Target, a DUF3820 family protein from bacteria: MQENGLNPQLLKDLVKMQMPFGKYKGRILCDLPVSYLEWFDAKGYPDGKLGMLLQTMHVIKINGLEDLLKPLKR

Starting binder, a nanobody numbered sequentially from its first residue: QVQLQESGGGLVQAGGSLRLSCAASGRTSSIKIMGWFRQAPGTEREFVAAIIWFVGLPYYADSVKGRFTISIDKAKNTVYLQMNSLKPEDTAVYYCAANSRVSTPYYYDYWGQGTQVTVSS

Predicted structure:
């Protein structure tokens, strides 16, 4: 049985990728304010990879899981 | 709406292993976290393990770290809990849970009916 789901590149993108547009253009995704992520959650996330990453960051912040990202920030 | 169905529970001797499965059906595209909780008689339901759906990032209660492993198969909308080195104190009903709306920390809006795990000494 093959285990699926962990994507190391997507995890690294959370701590490396910059927001490509909007009020916080240029800010690293994991540093976006929770209020901005909540706005996306209410209005809808972008399609594709960016939307998945923003949803993931919202989940991480609202559940107090940011420590899980520390090993990736090197 | 999302439906969750657990399987794989049973009776096992201490030191043994079990693998629980939880299949999700319905509007599964909204799932952000899936996880496992457990409840022994007379106790509060307690967190066991969860996985952040889109990136596959797992996290665990301290009591199970190193013994339990959570994983997902996105193609099957299924989460697994591999439980190794089982102890009598792991005896509980294990519930699968899903979070599709993150409006309150640690909130899970969908739950399975539970599967019994009994670890005999």
């Amino acid at each position: 049985m093959q285990e699926n789901g962990l994507n190391p590149q997507l995890l690294k993108d959370l701590v490396k990728m910059q927001m490509p547009f909007g009020k916080y253009k240029g800010r690293i995704l994991c540093d976006l304010p929770v209020s901005y992520l909540e706005w996306f959650d209410a209005k809808g996330y972008p399609d594709g990879k960016l939307g998945m990453l923003l949803q993931t960051m919202h989940v991480i912040k609202i559940n107090g899981l940011e420590d899980l990202l520390k090993p990736l920030k090197r | 709406q999302v439906q969750l169905q657990e399987s794989g529970g049973g009776l096992v001797q201490a030191g043994g292993s079990l693998r629980l499965s939880c299949a999700a059906s319905g509007r599964t595209s909204s799932i952000k976290i899936m996880g496992w909780f457990r409840q022994a008689p007379g106790t509060e339901r307690e967190f066991v393990a969860a996985i952040i759906w889109f990136v596959g990032l797992p996290y665990y209660a301290d009591s199970v770290k190193g013994r339990f492993t959570i994983s997902i198969d996105k193609a099957k909308n299924t989460v697994y809990l591999q439980m190794n080195s089982l102890k009598p104190e792991d005896t509980a009903v294990y519930y699968c849970a899903a979070n599709s709306r993150v409006s309150t920390p640690y909130y899970y809006d969908y739950w399975g009916q539970g599967t019994q795990v009994t670890v005999s000494s």

Every structure and every effect on binding described here is computed, a presumably reasonable guess from structure prediction and not a laboratory measurement.

**Trial 1: V102, P105 and Y106**

Q: The parent, meaning the best design so far, is the starting binder. Three mutations go into its CDR3 loop together: V102L, P105G and Y106G. What happens to predicted binding?

A: The triple mutant underperforms the parent in silico, so the parent stays. In the parent, V102 rests against H58, V59 and I62 of the target, and P105 also touches I62. Y106 lies against target N63 and hydrogen-bonds with it twice, once through its own backbone and once from its side chain to the backbone of N63. The model finds no reliable placement for the mutant, so its new contacts are unknown. Two of the three mutations strip away side chains that touch the target, which may contribute to the loss, but the trial cannot say which mutation matters most.

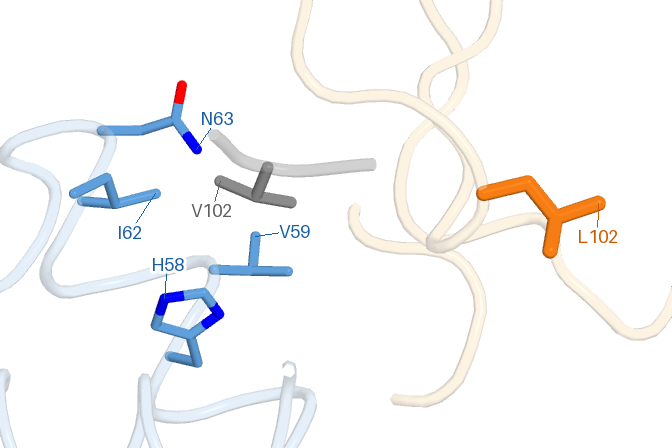
Close-up of V102L laid onto the earlier design's pose, with the old side chain in gray, the new one in orange and target residues H58, V59, I62 and N63 in blue. Only one of the repeated predictions is pictured each time, with dashes for its possible hydrogen bonds; some don't hold up in repeat predictions, and the text doesn't count them.

**Trial 2: Y59**

Q: The parent is still the starting binder. Y59, in CDR2, becomes serine: Y59S. Does the smaller residue serve as well?

A: No, Y59S is predicted to diminish binding, and the parent is kept. The tyrosine lies against two target leucines, L65 and L68. Serine is small and polar, so it probably cannot cover that greasy pair. The mutant's own pose is too uncertain to read.

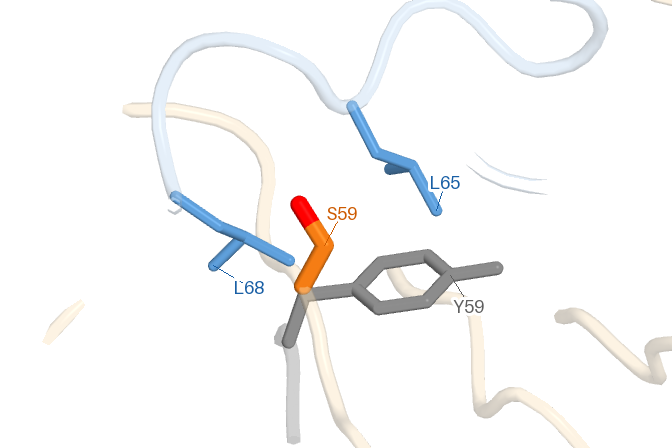
Close-up of Y59S, with target residues L65 and L68.

**Trial 3: F54**

Q: F54, also in CDR2, gains a single hydroxyl group in the mutation F54Y. Does this small change help or hurt the starting binder?

A: It is computed to be unfavorable, and the parent remains the starting binder. F54 sits against target M52 and Q55. Tyrosine keeps the aromatic ring but adds a polar group, which may be poorly accommodated beside a residue like M52. That is an inference, since the model does not settle on a pose for the mutant.

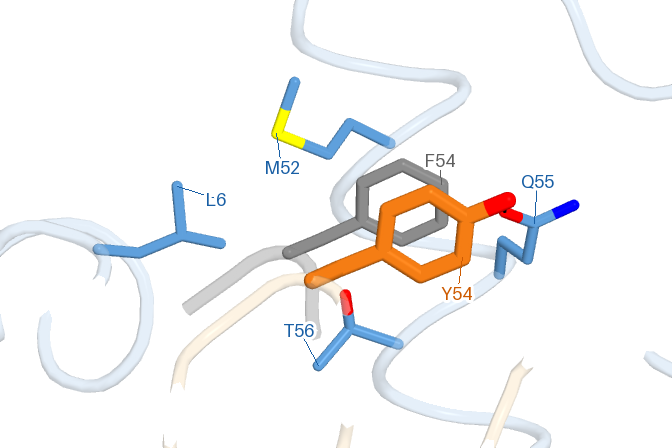
Close-up of F54Y, with target residues L6, M52, Q55 and T56.

**Trial 4: G56 and L57**

Q: Two neighbors in CDR2 change together on the starting binder: G56N and L57V. One residue gains a side chain and the other loses some of its length. How does the pair fare?

A: The modelled interaction gets weaker, and neither mutation is carried forward. In the parent, G56 pairs with target G5 through a hydrogen bond between the two backbones, while the side chain of L57 fills space beside target L11 and L68. Valine is shorter than leucine and may reach those leucines less well. Still, the mutations came together and the mutant has no dependable pose, so the blame cannot be divided.

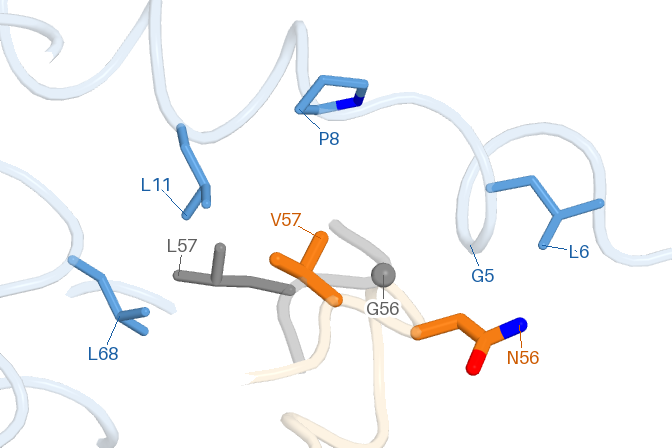
Close-up of L57V and G56N, with target residues G5, L6, P8, L11 and L68.

**Trial 5: Y106**

Q: Y106F removes only the hydroxyl from Y106 in CDR3 of the starting binder. What is that hydroxyl worth?

A: Apparently less than nothing: Y106F outperforms the parent in silico and becomes the new parent. The hydrogen bond from the tyrosine side chain to the backbone of target N63 disappears, while the one made by the binder's own backbone at 106 stays, as does the ring's contact with N63. Perhaps holding a polar hydroxyl at the interface costs more than its hydrogen bond returns. Contacts also shift elsewhere. F54 now reaches target L10 and L53 but leaves Q55, I52 loses V59, and V102 loses I62.

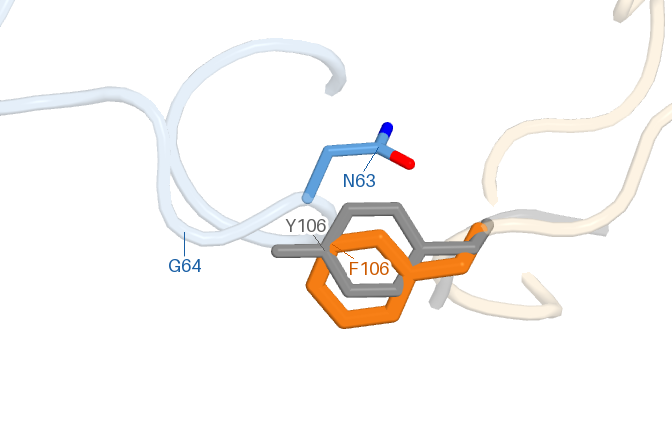
Close-up of Y106F, with target residues N63 and G64.

**Trial 6: F54**

Q: The parent now carries Y106F. F54W puts a larger aromatic residue at position 54 of CDR2. Is more ring better?

A: Far from it. F54W is predicted to diminish binding by a large margin, and the parent stands. Its F54 lies among target L10, M52 and L53. Tryptophan is also aromatic, so size is the likelier problem: the space that suits phenylalanine may not admit the bulkier side chain. No trustworthy pose exists to confirm this.

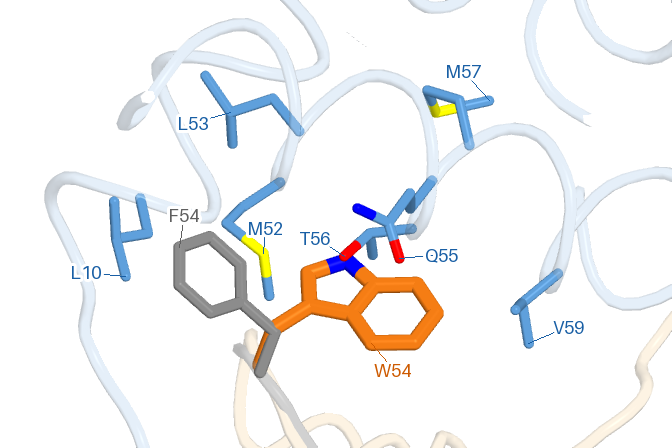
Close-up of F54W laid onto the earlier design's pose, with target residues L10, M52, L53, Q55, T56, M57 and V59.

**Trial 7: Y59**

Q: On the same parent, Y59V replaces the CDR2 tyrosine with a residue that is greasy but small and not aromatic. Is greasiness enough?

A: It does not seem to be, because Y59V greatly underperforms the parent in silico and is dropped. Y59 again covers target L65 and L68. Valine matches their character but not the breadth of tyrosine, so the likely loss is contact area. The mutant's contacts themselves cannot be modelled with confidence.

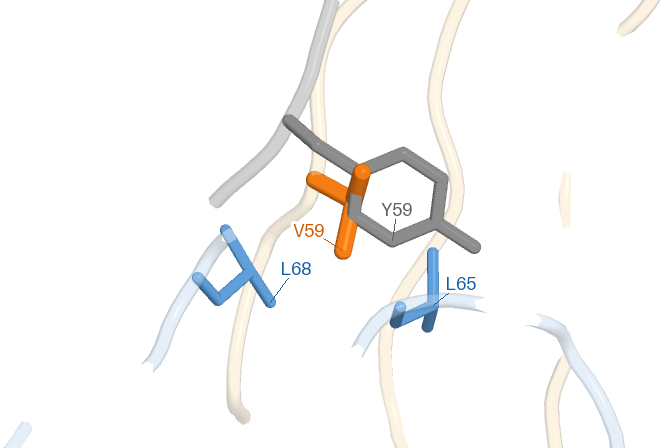
Close-up of Y59V, with target residues L65 and L68.

**Trial 8: F54 and P105**

Q: Two loops change at once on the Y106F parent, with F54H in CDR2 and P105V in CDR3. What does the pair do?

A: The pair is computed to be strongly unfavorable, and the parent is unchanged. F54 touches target L10, M52 and L53, whereas P105 makes only marginal contact with I62 and N63. Histidine is more polar than phenylalanine and probably a poorer match for those three greasy residues. P105V could also contribute, and with no dependable pose the two effects cannot be separated.

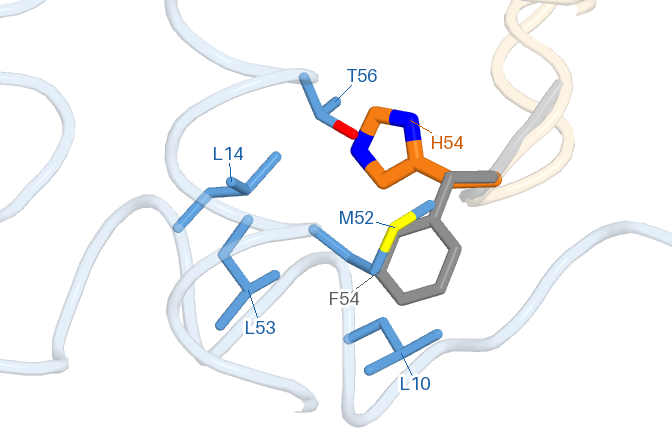
Close-up of F54H laid onto the earlier design's pose, with target residues L10, L14, M52, L53 and T56.

**Trial 9: P58 and F106**

Q: P58V in CDR2 and F106L in CDR3 are made together on the same parent. Can the design absorb both?

A: Not according to the model, which rates the double mutant far below the parent. P58 has only slight contact with target L68. F106 lies against target N63 and hydrogen-bonds to it through the binder's backbone. These contacts do not explain so large a drop, and the mutant's pose is unclear, so the cause stays open.

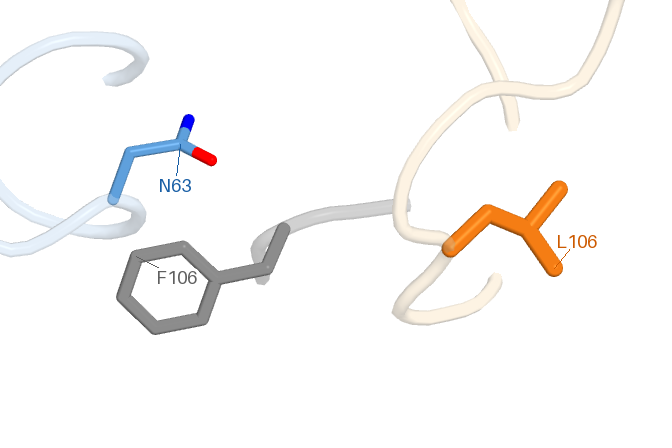
Close-up of F106L laid onto the earlier design's pose, with target residue N63.

**Trial 10: Y59**

Q: Y59Q gives CDR2 of the Y106F parent a side chain of fair length, but polar and without a ring. Does length make up for the difference?

A: The modelled interaction gets much weaker, and the parent is retained. The tyrosine's partners are again target L65 and L68. Glutamine's polar end is probably a poor companion for two leucines. As with serine and valine at this position, the model offers no firm pose.

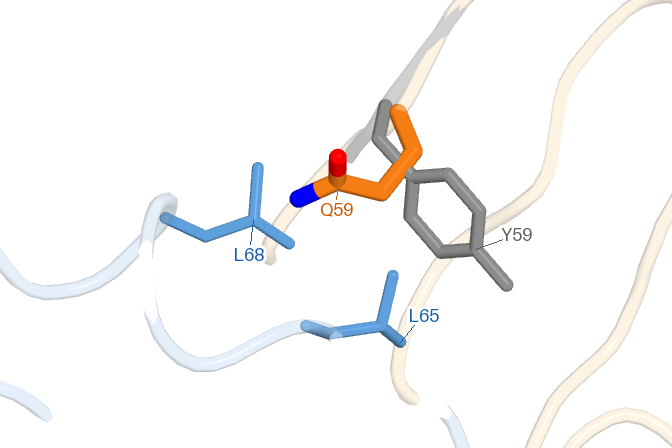
Close-up of Y59Q laid onto the earlier design's pose, with target residues L65 and L68.

**Trial 11: V102**

Q: V102I adds one carbon to a greasy CDR3 side chain of the Y106F parent. Does so small an addition matter?

A: Yes, it is predicted to boost binding, and the new parent carries Y106F and V102I. V102 touched target H58 and V59; I102 keeps both and adds Y45 and Q55. The larger side chain plausibly covers more of the target surface. The backbone hydrogen bond between G56 and target G5 is lost, yet the design still comes out ahead, so that bond does not look essential.

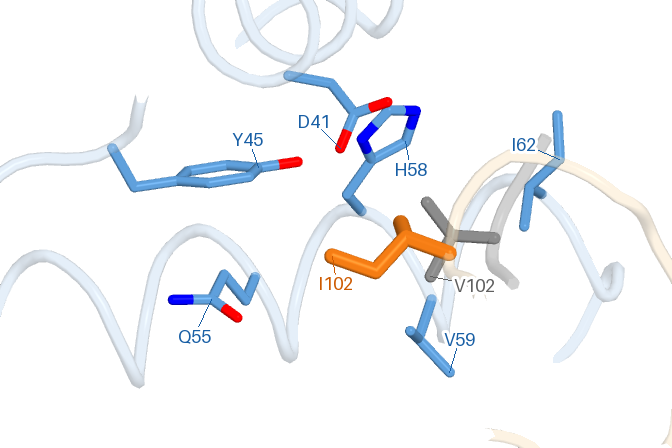
Close-up of V102I, with target residues D41, Y45, Q55, H58, V59 and I62.

**Trial 12: N99**

Q: N99Q lengthens a polar CDR3 side chain by one carbon on the new parent. What does the extra reach bring?

A: Overall, nearly nothing: predicted binding is about the same, and the parent is kept. N99 has only a marginal contact with target N63, while Q99 forms a hydrogen bond to it. At the same time, K32 in CDR1 loses its hydrogen bond to target Q55. One gain and one loss may roughly cancel.

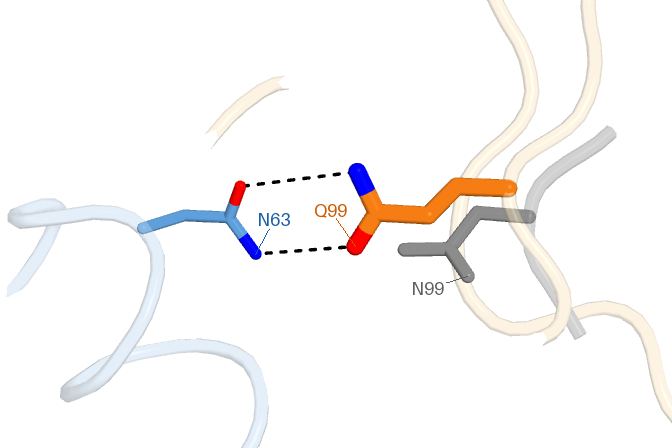
Close-up of N99Q, with target residue N63.

**Trial 13: I102**

Q: I102K places a long, positively charged side chain at position 102 in CDR3 of the parent. How does the target receive it?

A: Badly, by this model: I102K is predicted to diminish binding sharply, and I102 remains. The isoleucine touches target Y45, Q55, H58 and V59. A charge is probably costly where a greasy side chain had been nestled, particularly next to V59. The lysine's actual placement is not resolved.

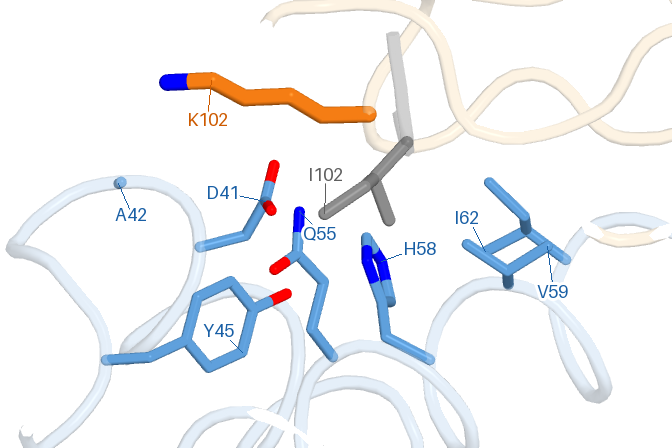
Close-up of I102K, with target residues D41, A42, Y45, Q55, H58, V59 and I62.

**Trial 14: I33, I102 and F106**

Q: Three mutations are combined on the parent: I33V in CDR1, with I102V and F106Y in CDR3. The last two restore the starting residues. What is the result?

A: The triple mutant falls far behind the parent in silico and is set aside. I102V and F106Y undo two changes that each improved the prediction, so some loss is expected from them alone. I33V also trims a side chain that touches target V59. How much it adds to the damage cannot be told, since the mutations came together and the pose is unreliable.

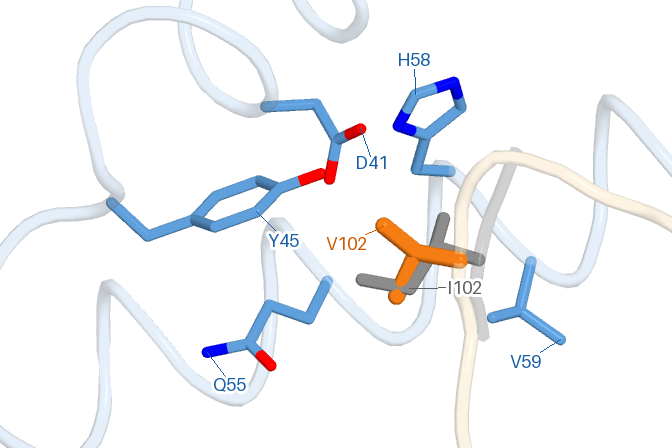
Close-up of I102V laid onto the earlier design's pose, with target residues D41, Y45, Q55, H58 and V59.

**Trial 15: K32**

Q: K32I exchanges a charged CDR1 side chain for a greasy one on the same parent. Is the lysine needed?

A: The model suggests so, rating K32I far worse, and K32 stays. The lysine hydrogen-bonds to target Q55 and lies along V59. Isoleucine's side chain cannot make that hydrogen bond, but trial 12 lost the same bond with almost no change. Its absence alone therefore does not explain the size of this drop, and no firm pose supplies the rest.

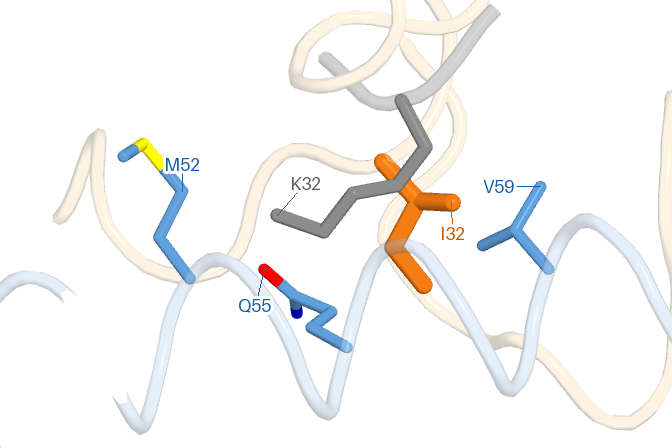
Close-up of K32I, with target residues M52, Q55 and V59.

**Trial 16: M34, N99 and F106**

Q: The parent, with Y106F and V102I, takes three mutations: M34V in CDR1, plus N99Q and F106G in CDR3. Where does this leave the design?

A: Ahead. The combination is computed to be favorable, and all three mutations carry forward. Q99 hydrogen-bonds to target N63, and G106 keeps its backbone hydrogen bond to the same residue while giving up the ring's contact. K32 again loses its bond to Q55. M34 has no lasting contact with the target, and neither does V34. Since N99Q alone changed little on this same parent, the gain probably needs M34V, F106G or the combination, but the contacts do not show which.

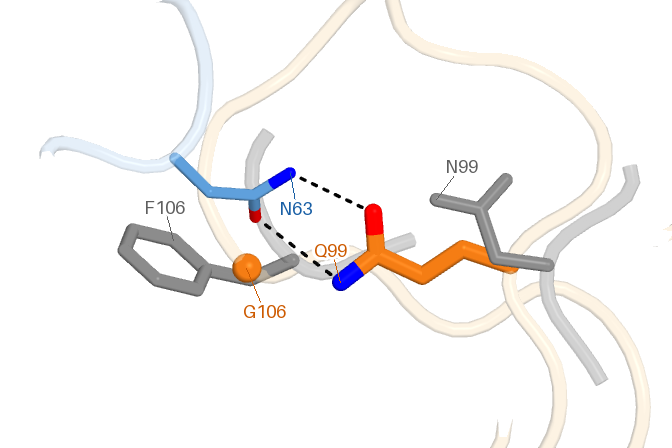
Close-up of F106G and N99Q, with target residue N63.

**Trial 17: S100 and T104**

Q: Two small polar CDR3 residues change on the new parent: S100T gains a methyl group and T104S loses one. Can such mild mutations register?

A: They can: the pair outperforms the parent in silico and is carried forward. Neither version of residue 100 has a lasting contact with the target, and residue 104 only grazes I62 before and after. The visible change is in CDR1, where K32 regains its hydrogen bond to target Q55 and lies against it too. Why these mutations would bring that about is not evident from the contacts, and their separate shares are unknown.

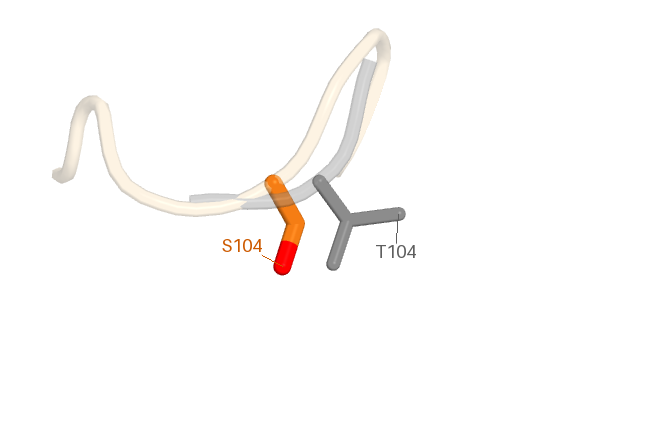
Close-up of T104S, with no target residue close enough to be drawn.

**The best design**

The design from trial 17 is the best overall, predicted to bind far more strongly than the starting binder. It differs from the start by M34V, N99Q, S100T, V102I, T104S and Y106G.

Final binder: QVQLQESGGGLVQAGGSLRLSCAASGRTSSIKIVGWFRQAPGTEREFVAAIIWFVGLPYYADSVKGRFTISIDKAKNTVYLQMNSLKPEDTAVYYCAAQTRISSPGYYDYWGQGTQVTVSS

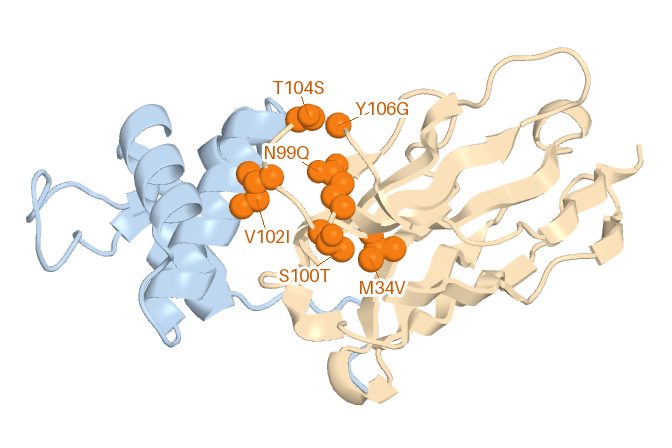
The whole final complex, with the target in pale blue, the binder in pale orange and the side chains that differ from the start as orange spheres.

**What this target wants from a binder**

The predictions favor a broad greasy contact built from CDR2 and supported by CDR1 and CDR3. At position 59, keep tyrosine over target L65 and L68: serine, valine and glutamine all do worse, so neither greasiness nor length alone seems sufficient. At 54, keep phenylalanine beside target L10, M52 and L53. Tyrosine and tryptophan each lose, and histidine loses in a pair. Leucine at 57 is a sensible choice beside L6, L11 and L68, though valine was only tried together with G56N.

In CDR3, position 102 favors a greasy, branched side chain against target H58 and V59. Isoleucine improves on valine, and lysine is strongly disfavored; leucine appeared only in a losing triple. At 106, the lasting feature is the binder's backbone hydrogen bond to target N63. Losing the tyrosine hydroxyl helps, and glycine is acceptable in the winning combination, though it also appeared in the losing triple of trial 1. Glutamine at 99 can hydrogen-bond to N63, but shows little benefit alone. P105 is best left alone, with the caution that its mutations were never isolated.

In CDR1, keep K32 near target Q55 and V59, and treat I33 as a reasonable but unproven choice. Above all, the predictions advise against putting charge at 102, shrinking Y59, or altering the size or polarity of F54. They also suggest that a hydrogen bond is not worth keeping for its own sake: two improved designs each gave one up.